# Fitting a helical minibinder to a Campylobacter DUF91 domain-containing protein

This site on the Campylobacter DUF91 domain-containing protein posed a mixed chemical problem. Leucines, isoleucines and aromatic rings lay among charged side chains, much of it on loops, so a binder had to cover greasy surface without stranding polar groups.

Target sequence: MNRLLKIDKLIKQRTDKIITCSELNKELVFECNGILFTLIKVDDKTNILLNNQDIRCDYIITSNNTNEIALFIELKGSDISHAFRQIQTMKDRFSKEYLKVYGAIIYSGSPFRTIIQNSIQKAKKSGFKNVFVNRSSLVLKYIKNEIKK

Starting binder, 90 residues: NSKLDSLFFRYIRDAAVAVSLADELERAKNSSRRKRRRILRLLKKALKSLLRSLKRLRKELRKDSSADAREYRKSVRVNRKAIRKAKRAV

The two are predicted to dock like this:
């Protein structure tokens, strides 16, 4: 599978302040707390990091240069089970060099809370430090080398 | 090969950060000295990170003959000019 990656299409934001991801009336806000983080849009026609058939999430937020943190983010899905598969696939493929790996799923609709909780626990057993799940919007913070709600 | 994919991801992120900071420094040529110094400090750190990630990626690429490795090598070549420009901005 052949892909040519141009670096000028990969990064959507870089900051030590606040990163905001928005899709389809859903939003993630990430407070960087003075540490430089990078926002990567994975589900973008001009970003050929993955071929068209690969399961992928919407965004990745990664720390630069220290305490290698990756946050895999899904905003577009209405199917919570599929969203968990999306971030799990991204983690399995791209997180080998990261010390702490997190997930974030912002959904629409009304899945049962027990399904969400069971899926979070399954993801933690698979190596996620945490997976944050919320309807419509989510605020996360970088505090003391961790991502917290 | 998840190791190769992860190493390439770190490289391409680092390269894109460095190139973006070099562009930001150019756009800030009429900004305050404090702002330009901050961008330059970040660019220097980004270039140091890029040097390490590119070295690790090249080491792994040398021992991999797969189609994915060939595409990753091509991507490294295509981005050389932009990376050299970012280095010169320092």
């Amino acid at each position: 599978m052949n892909r040519l990656l141009k670096i000028d299409k990969l990064i959507k934001q870089r900051t030590d302040k606040i990163i905001t991801c928005s899709e389809l009336n859903k939003e993630l806000v990430f407070e960087c707390n003075g540490i430089l983080f990078t926002l990567i849009k994975v589900d973008d026609k001009t970003n050929i990091l993955l071929n068209n058939q690969d399961i992928r999430c919407d965004y990745i937020i990664t720390s630069n240069n220290t305490n290698e943190i990756a946050l895999f983010i899904e905003l577009k899905g209405s199917d919570i089970s599929h969203a968990f598969r999306q971030i799990q696939t991204m983690k399995d493929r791209f997180s080998k060099e990261y010390l702490k790996v997190y997930g974030a799923i912002i959904y629409s609709g009304s899945p049962f809370r027990t399904i969400i909780q069971n899926s979070i626990q399954k993801a933690k057993k698979s190596g996620f430090k945490n997976v944050f799940v919320n309807r419509s919007s989510l605020v996360l913070k970088y505090i003391k080398n961790e991502i917290k709600k | 090969n998840s190791k190769l994919d992860s190493l390439f991801f770190r490289y391409i992120r680092d390269a894109a950060v460095a190139v973006s900071l070099a562009d930001e420094l150019e756009r800030a040529k009429n900004s305050s000295r404090r702002k330009r110094r901050r961008i330059l400090r970040l660019l220097k750190k980004a270039l140091k990170s890029l040097l390490r990630s590119l070295k690790r990626l090249r080491k792994e690429l040398r021992k991999d003959s797969s189609a994915d490795a060939r595409e990753y090598r091509k991507s490294v070549r295509v981005n050389r000019k932009a990376i050299r420009k970012a280095k010169r901005a320092v």

Every structure here, and every gain, loss or tie, was a computational estimate rather than a measurement. The binder's first helix supplied most of the starting contacts. Each change below was made to the binder, and each mutant was compared with the running best.

## Mutant 1

D5->Y, R10->K and A15->M, all in the first helix, were together far inferior by the score. D5 had formed a salt bridge with target R93, R10 another with target E68, and A15 had touched target I7. Tyrosine could not keep the first bridge, but the mutant could not be placed reliably, leaving the cause open.

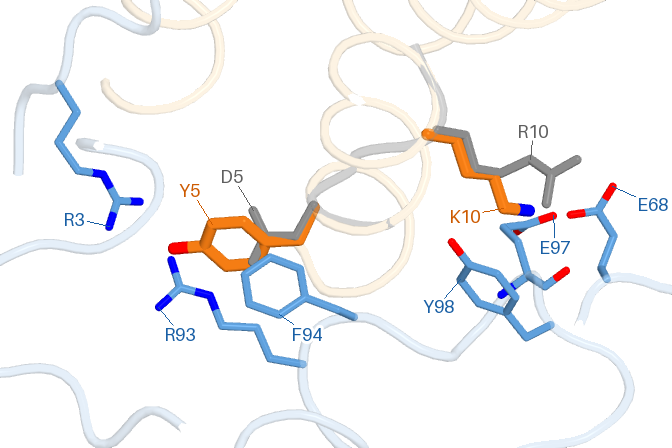
D5->Y and R10->K laid onto the earlier pose near target R93, F94, E68 and E97, with old side chains gray, new ones orange and target residues blue. In every panel, a dashed line is a polar contact in that particular model; the text counts only contacts that most of the models share.

## Mutant 2

Combining A16->K, E24->R and E71->D gave a far inferior score. A16 had rested against target I7 and I11, E24 had paired with target R14, and E71 had only grazed the target's N-terminus. Positive charge beside isoleucines or facing an arginine might have been costly, but no dependable model emerged.

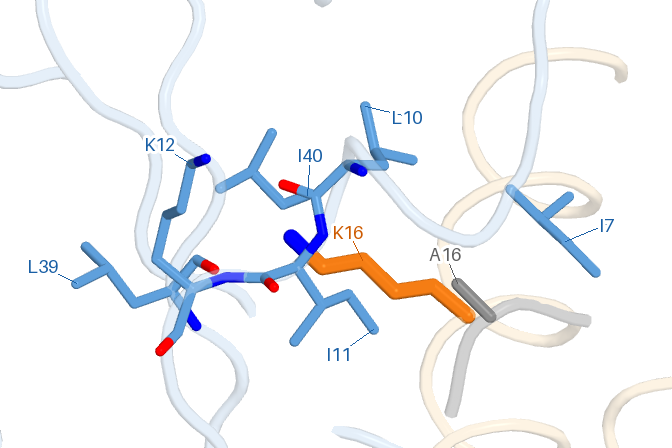
A16->K laid onto the earlier pose near target I7, L10 and I11.

## Mutant 3

The mutant carrying F8->A, Y72->W and N79->K was far inferior. F8 had covered target L49, while in the third helix Y72 had brushed target R3 and N79 had hydrogen-bonded to the backbone of target L5. The new placement was uncertain, and no single change could be blamed.

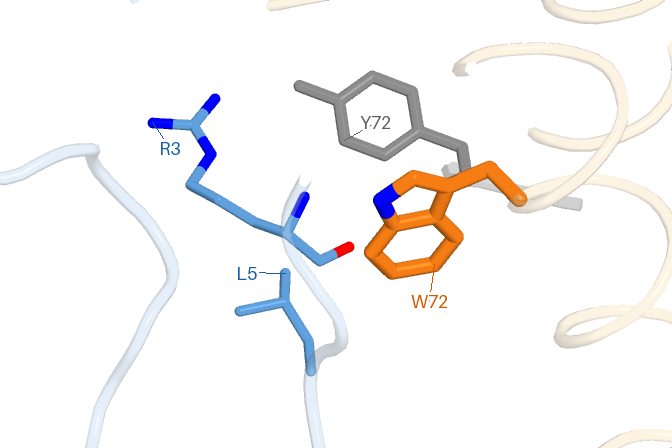
Y72->W laid onto the earlier pose near target R3 and L5.

## Mutant 4

With R13->E, V17->F and V19->A, the score was far inferior. R13 had lain across target T38 and I40, hydrogen-bonding to T62 and the S63 backbone. V17 had met target R14 and T38, and V19 target I7. Glutamate lacked arginine's reach and donor groups, a possible explanation, though the mutant had no trustworthy pose.

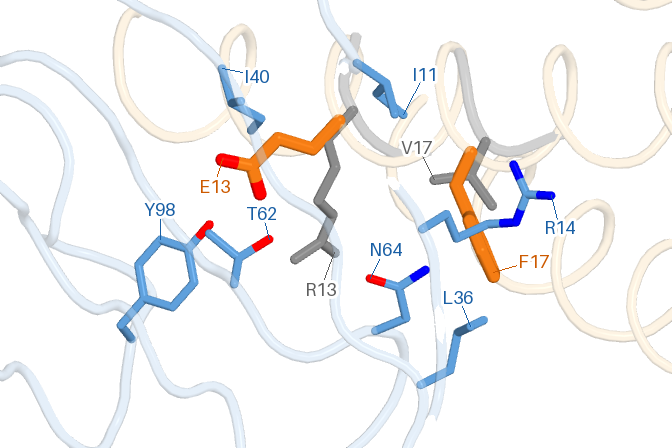
R13->E and V17->F laid onto the earlier pose near target R14, I40 and T62.

## Mutant 5

S6->L alone was inferior by the score. The serine had hydrogen-bonded to the backbone of target F94 and K96. Leucine's position was unresolved, but its bulk probably suited such a close approach poorly.

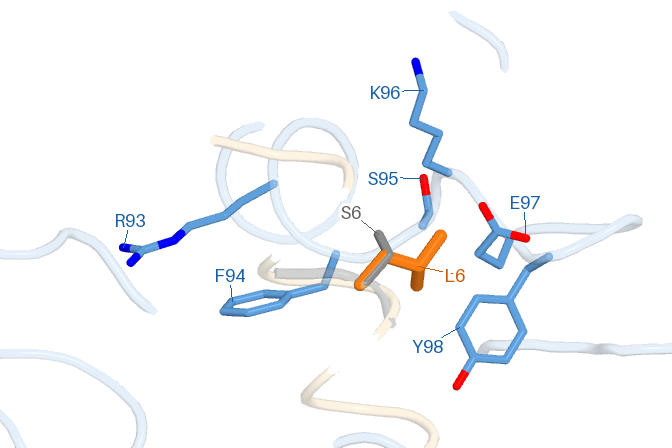
S6->L laid onto the earlier pose near target F94 and K96.

## Mutant 6

S20->D proved far superior and became the running best. Serine's hydrogen bond to target R14 became a salt bridge, placing a second carboxylate, alongside binder E24, by that arginine. Charge pairing probably drove the gain, although new contacts also appeared from binder S2 to target K96, S6 to the R93 backbone, and R13 to N64.

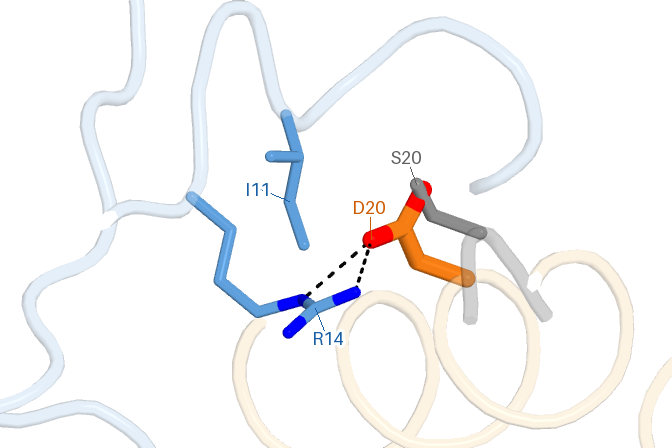
S20->D beside target R14 and I11.

## Mutant 7

A16->F was far inferior by the score. Alanine had touched target L10 and I11 in the running best, whereas the ring met I7 and I11. Binder R13 lost target N65 and the T66 backbone, pairing instead with E68, and binder V17 lost I11. The rigid ring may have displaced the helix.

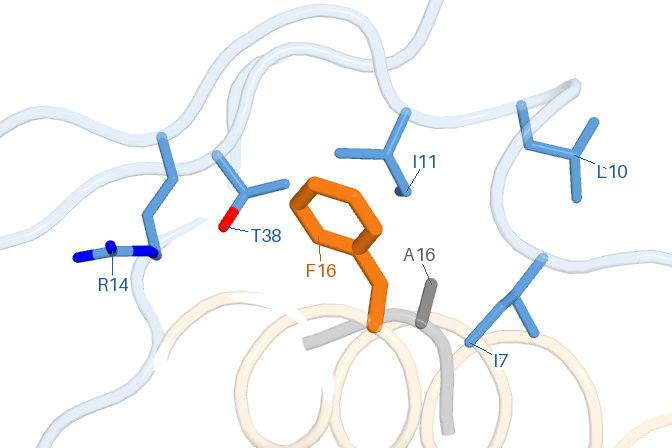
A16->F near target I7, L10 and I11.

## Mutant 8

The single change F8->V gave a far inferior score. Phenylalanine had lain against target L49, and the valine mutant could not be positioned with confidence. A shorter side chain probably could not reach that leucine, consistent with the earlier mutant containing alanine here. Valine's poor helix propensity may have contributed.

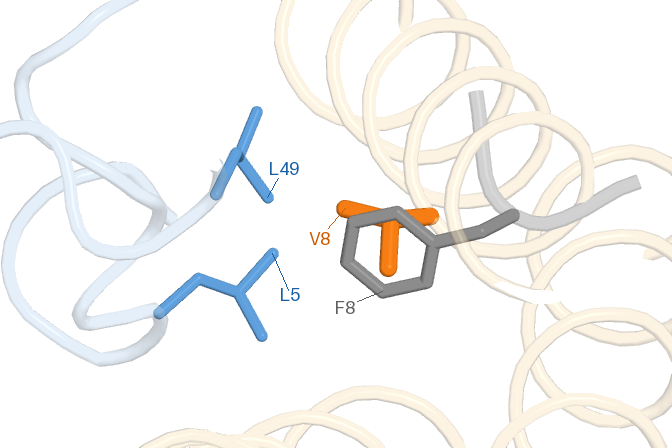
F8->V near target L5 and L49.

## Mutant 9

R10->F was superior by the score and was carried forward. Arginine had contacted target N67 and formed a salt bridge with E97. Phenylalanine still touched both and added target Y98, suggesting that aromatic packing was worth more than the charge pair. Binder F9 meanwhile lost target T62 and F94, and S2 lost its bond to K96.

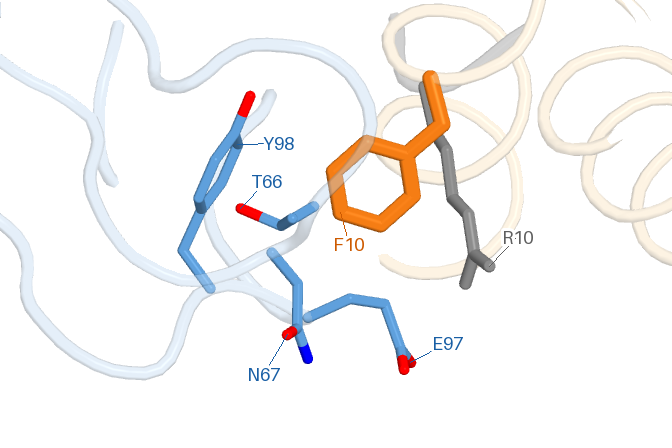
R10->F among target N67, E97 and Y98.

## Mutant 10

Together, F9->Y, V19->M and S75->F were far inferior. F9 had sat among target I40, L49, I60 and Y98, V19 had touched target I7, and S75 had bonded to the target's L5 backbone. A hydroxyl in that greasy pocket or crowding at position 75 could have been responsible, but there was no reliable complex to inspect.

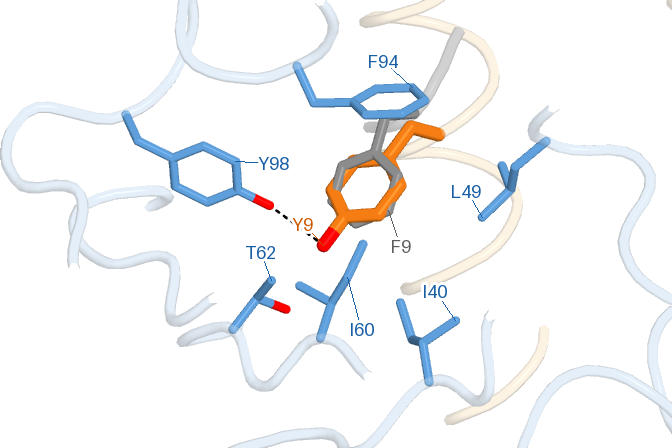
F9->Y among target I40, L49, I60 and Y98.

## Mutant 11

By the score, E24->Q was inferior. Glutamate's salt bridge to target R14 gave way to a glancing contact. Since glutamine was nearly the same size, charge was the likely reason, in keeping with the earlier mutant that had arginine here.

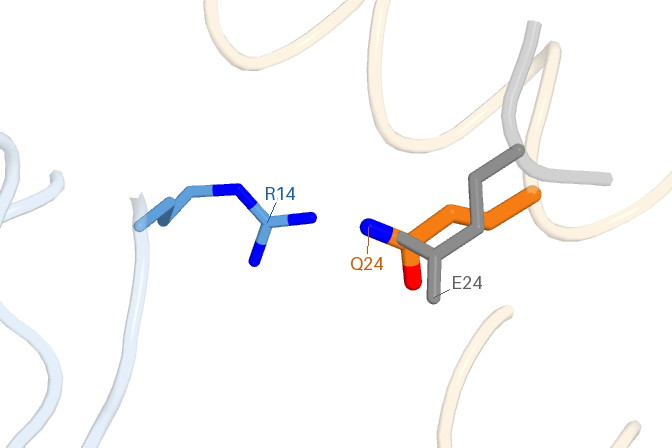
E24->Q beside target R14.

## Mutant 12

S6->E came out far inferior. Glutamate leaned on target F94 without serine's bonds to the F94 and K96 backbone. Contacts shifted along the helix, with binder F9 losing target Y98, F10 losing N67 and R13 losing N65. As with leucine, the side chain was probably too large.

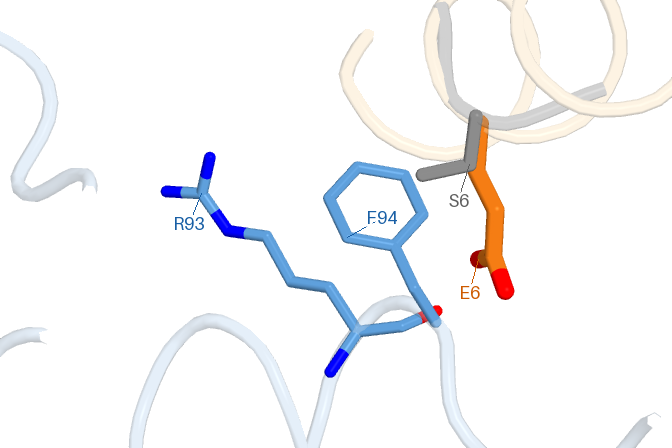
S6->E near target R93 and F94, with the old binder laid onto the new pose.

## Mutant 13

S2->T, S6->G and S75->V were jointly superior by the score, and all three entered the running best. T2, like serine, only skimmed target D92, R93 and K96. G6 gave up the backbone hydrogen bonds, suggesting that smallness mattered more there than the hydroxyl. V75 traded a bond to the target's L5 backbone for hydrophobic contact with L5 and I48. Binder F9 regained target F94, and binder D68 paired with R93. The credit could not be divided among the changes.

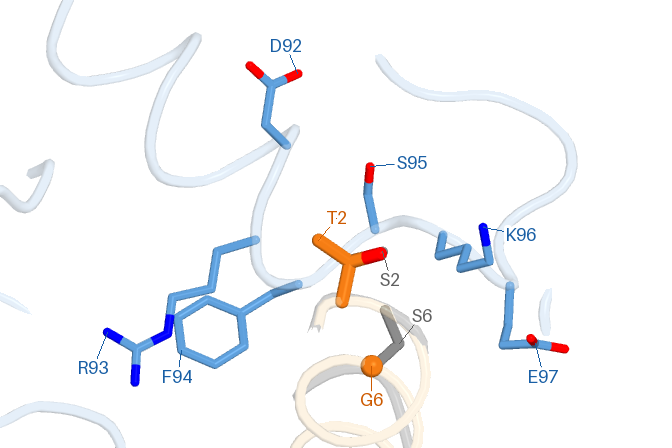
S6->G and S2->T near target D92, R93, F94 and K96.

## Mutant 14

F9->L, F10->I and Y72->D left the score essentially level, and none was kept. L9 retained target L49, I60, F94 and Y98 but lost I40, while I10 kept the ring's partners, N67, E97 and Y98. Position 72 exchanged a hydrogen bond to target R93 for a salt bridge with R3. Aliphatic side chains seemed tolerable at 9 and 10, although opposing effects could have cancelled.

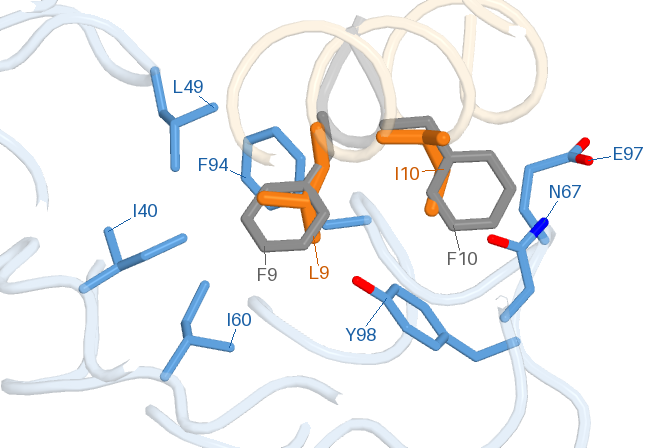
F9->L and F10->I near target L49, I60, F94, E97 and Y98.

## Mutant 15

A16->I was neither superior nor inferior, so alanine stayed. Alanine had touched target I11, whereas isoleucine reached I7, L10, K12 and I40. Losses elsewhere, including binder V17 with target I11 and Y72 with R93, may have offset this. The position apparently accepted moderate bulk more readily than a ring.

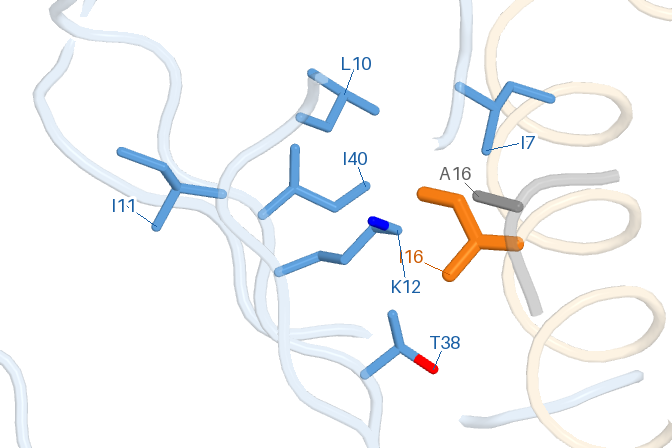
A16->I among target I7, L10, K12 and I40.

## Mutant 16

K87->E scored about the same and was not adopted. Neither residue, near the end of the third helix, made lasting contact with the target, which probably explained why reversing the charge mattered so little.

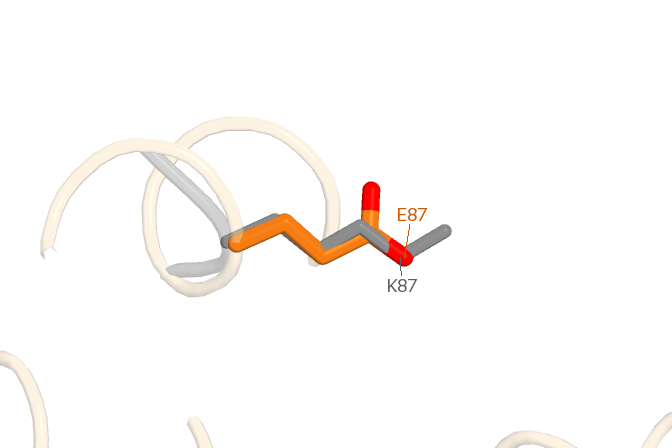
K87->E, with no target residue near enough to draw.

## What the target wanted

The overall best was mutant 13, carrying S2->T, S6->G, R10->F, S20->D and S75->V. It was far superior to the start by the score, and its interface was predicted with confidence.

Final binder: NTKLDGLFFFYIRDAAVAVDLADELERAKNSSRRKRRRILRLLKKALKSLLRSLKRLRKELRKDSSADAREYRKVVRVNRKAIRKAKRAV

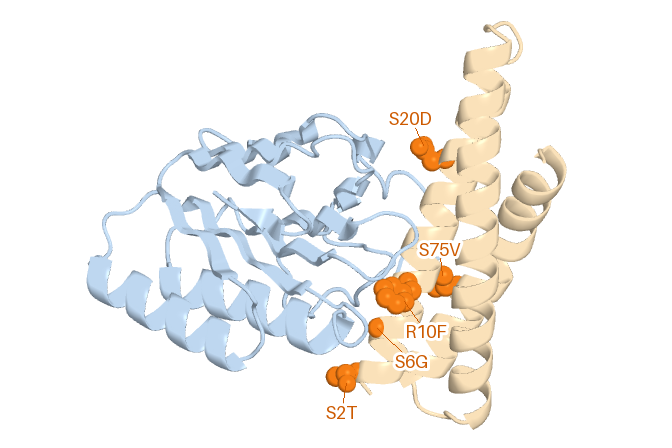
The whole final complex, with the target pale blue, the binder pale orange and side chains that differ from the start as orange spheres.

The predictions favored a first helix with a hydrophobic center: phenylalanine at 8 against target L49, and large nonpolar side chains at 9 and 10 against the target's I60, F94 and Y98 region. They also favored carboxylates at both 20 and 24, facing target R14, and glycine or serine at 6.

Binder R13 hydrogen-bonded around target T62, D5 paired with target R93, and in the third helix V75 and N79 met the target's N-terminal loop. These contacts supported the final model, but none was tested alone.

The predictions argued against bulk at 6, a short side chain at 8, a phenyl ring at 16 and removing the charge at 24.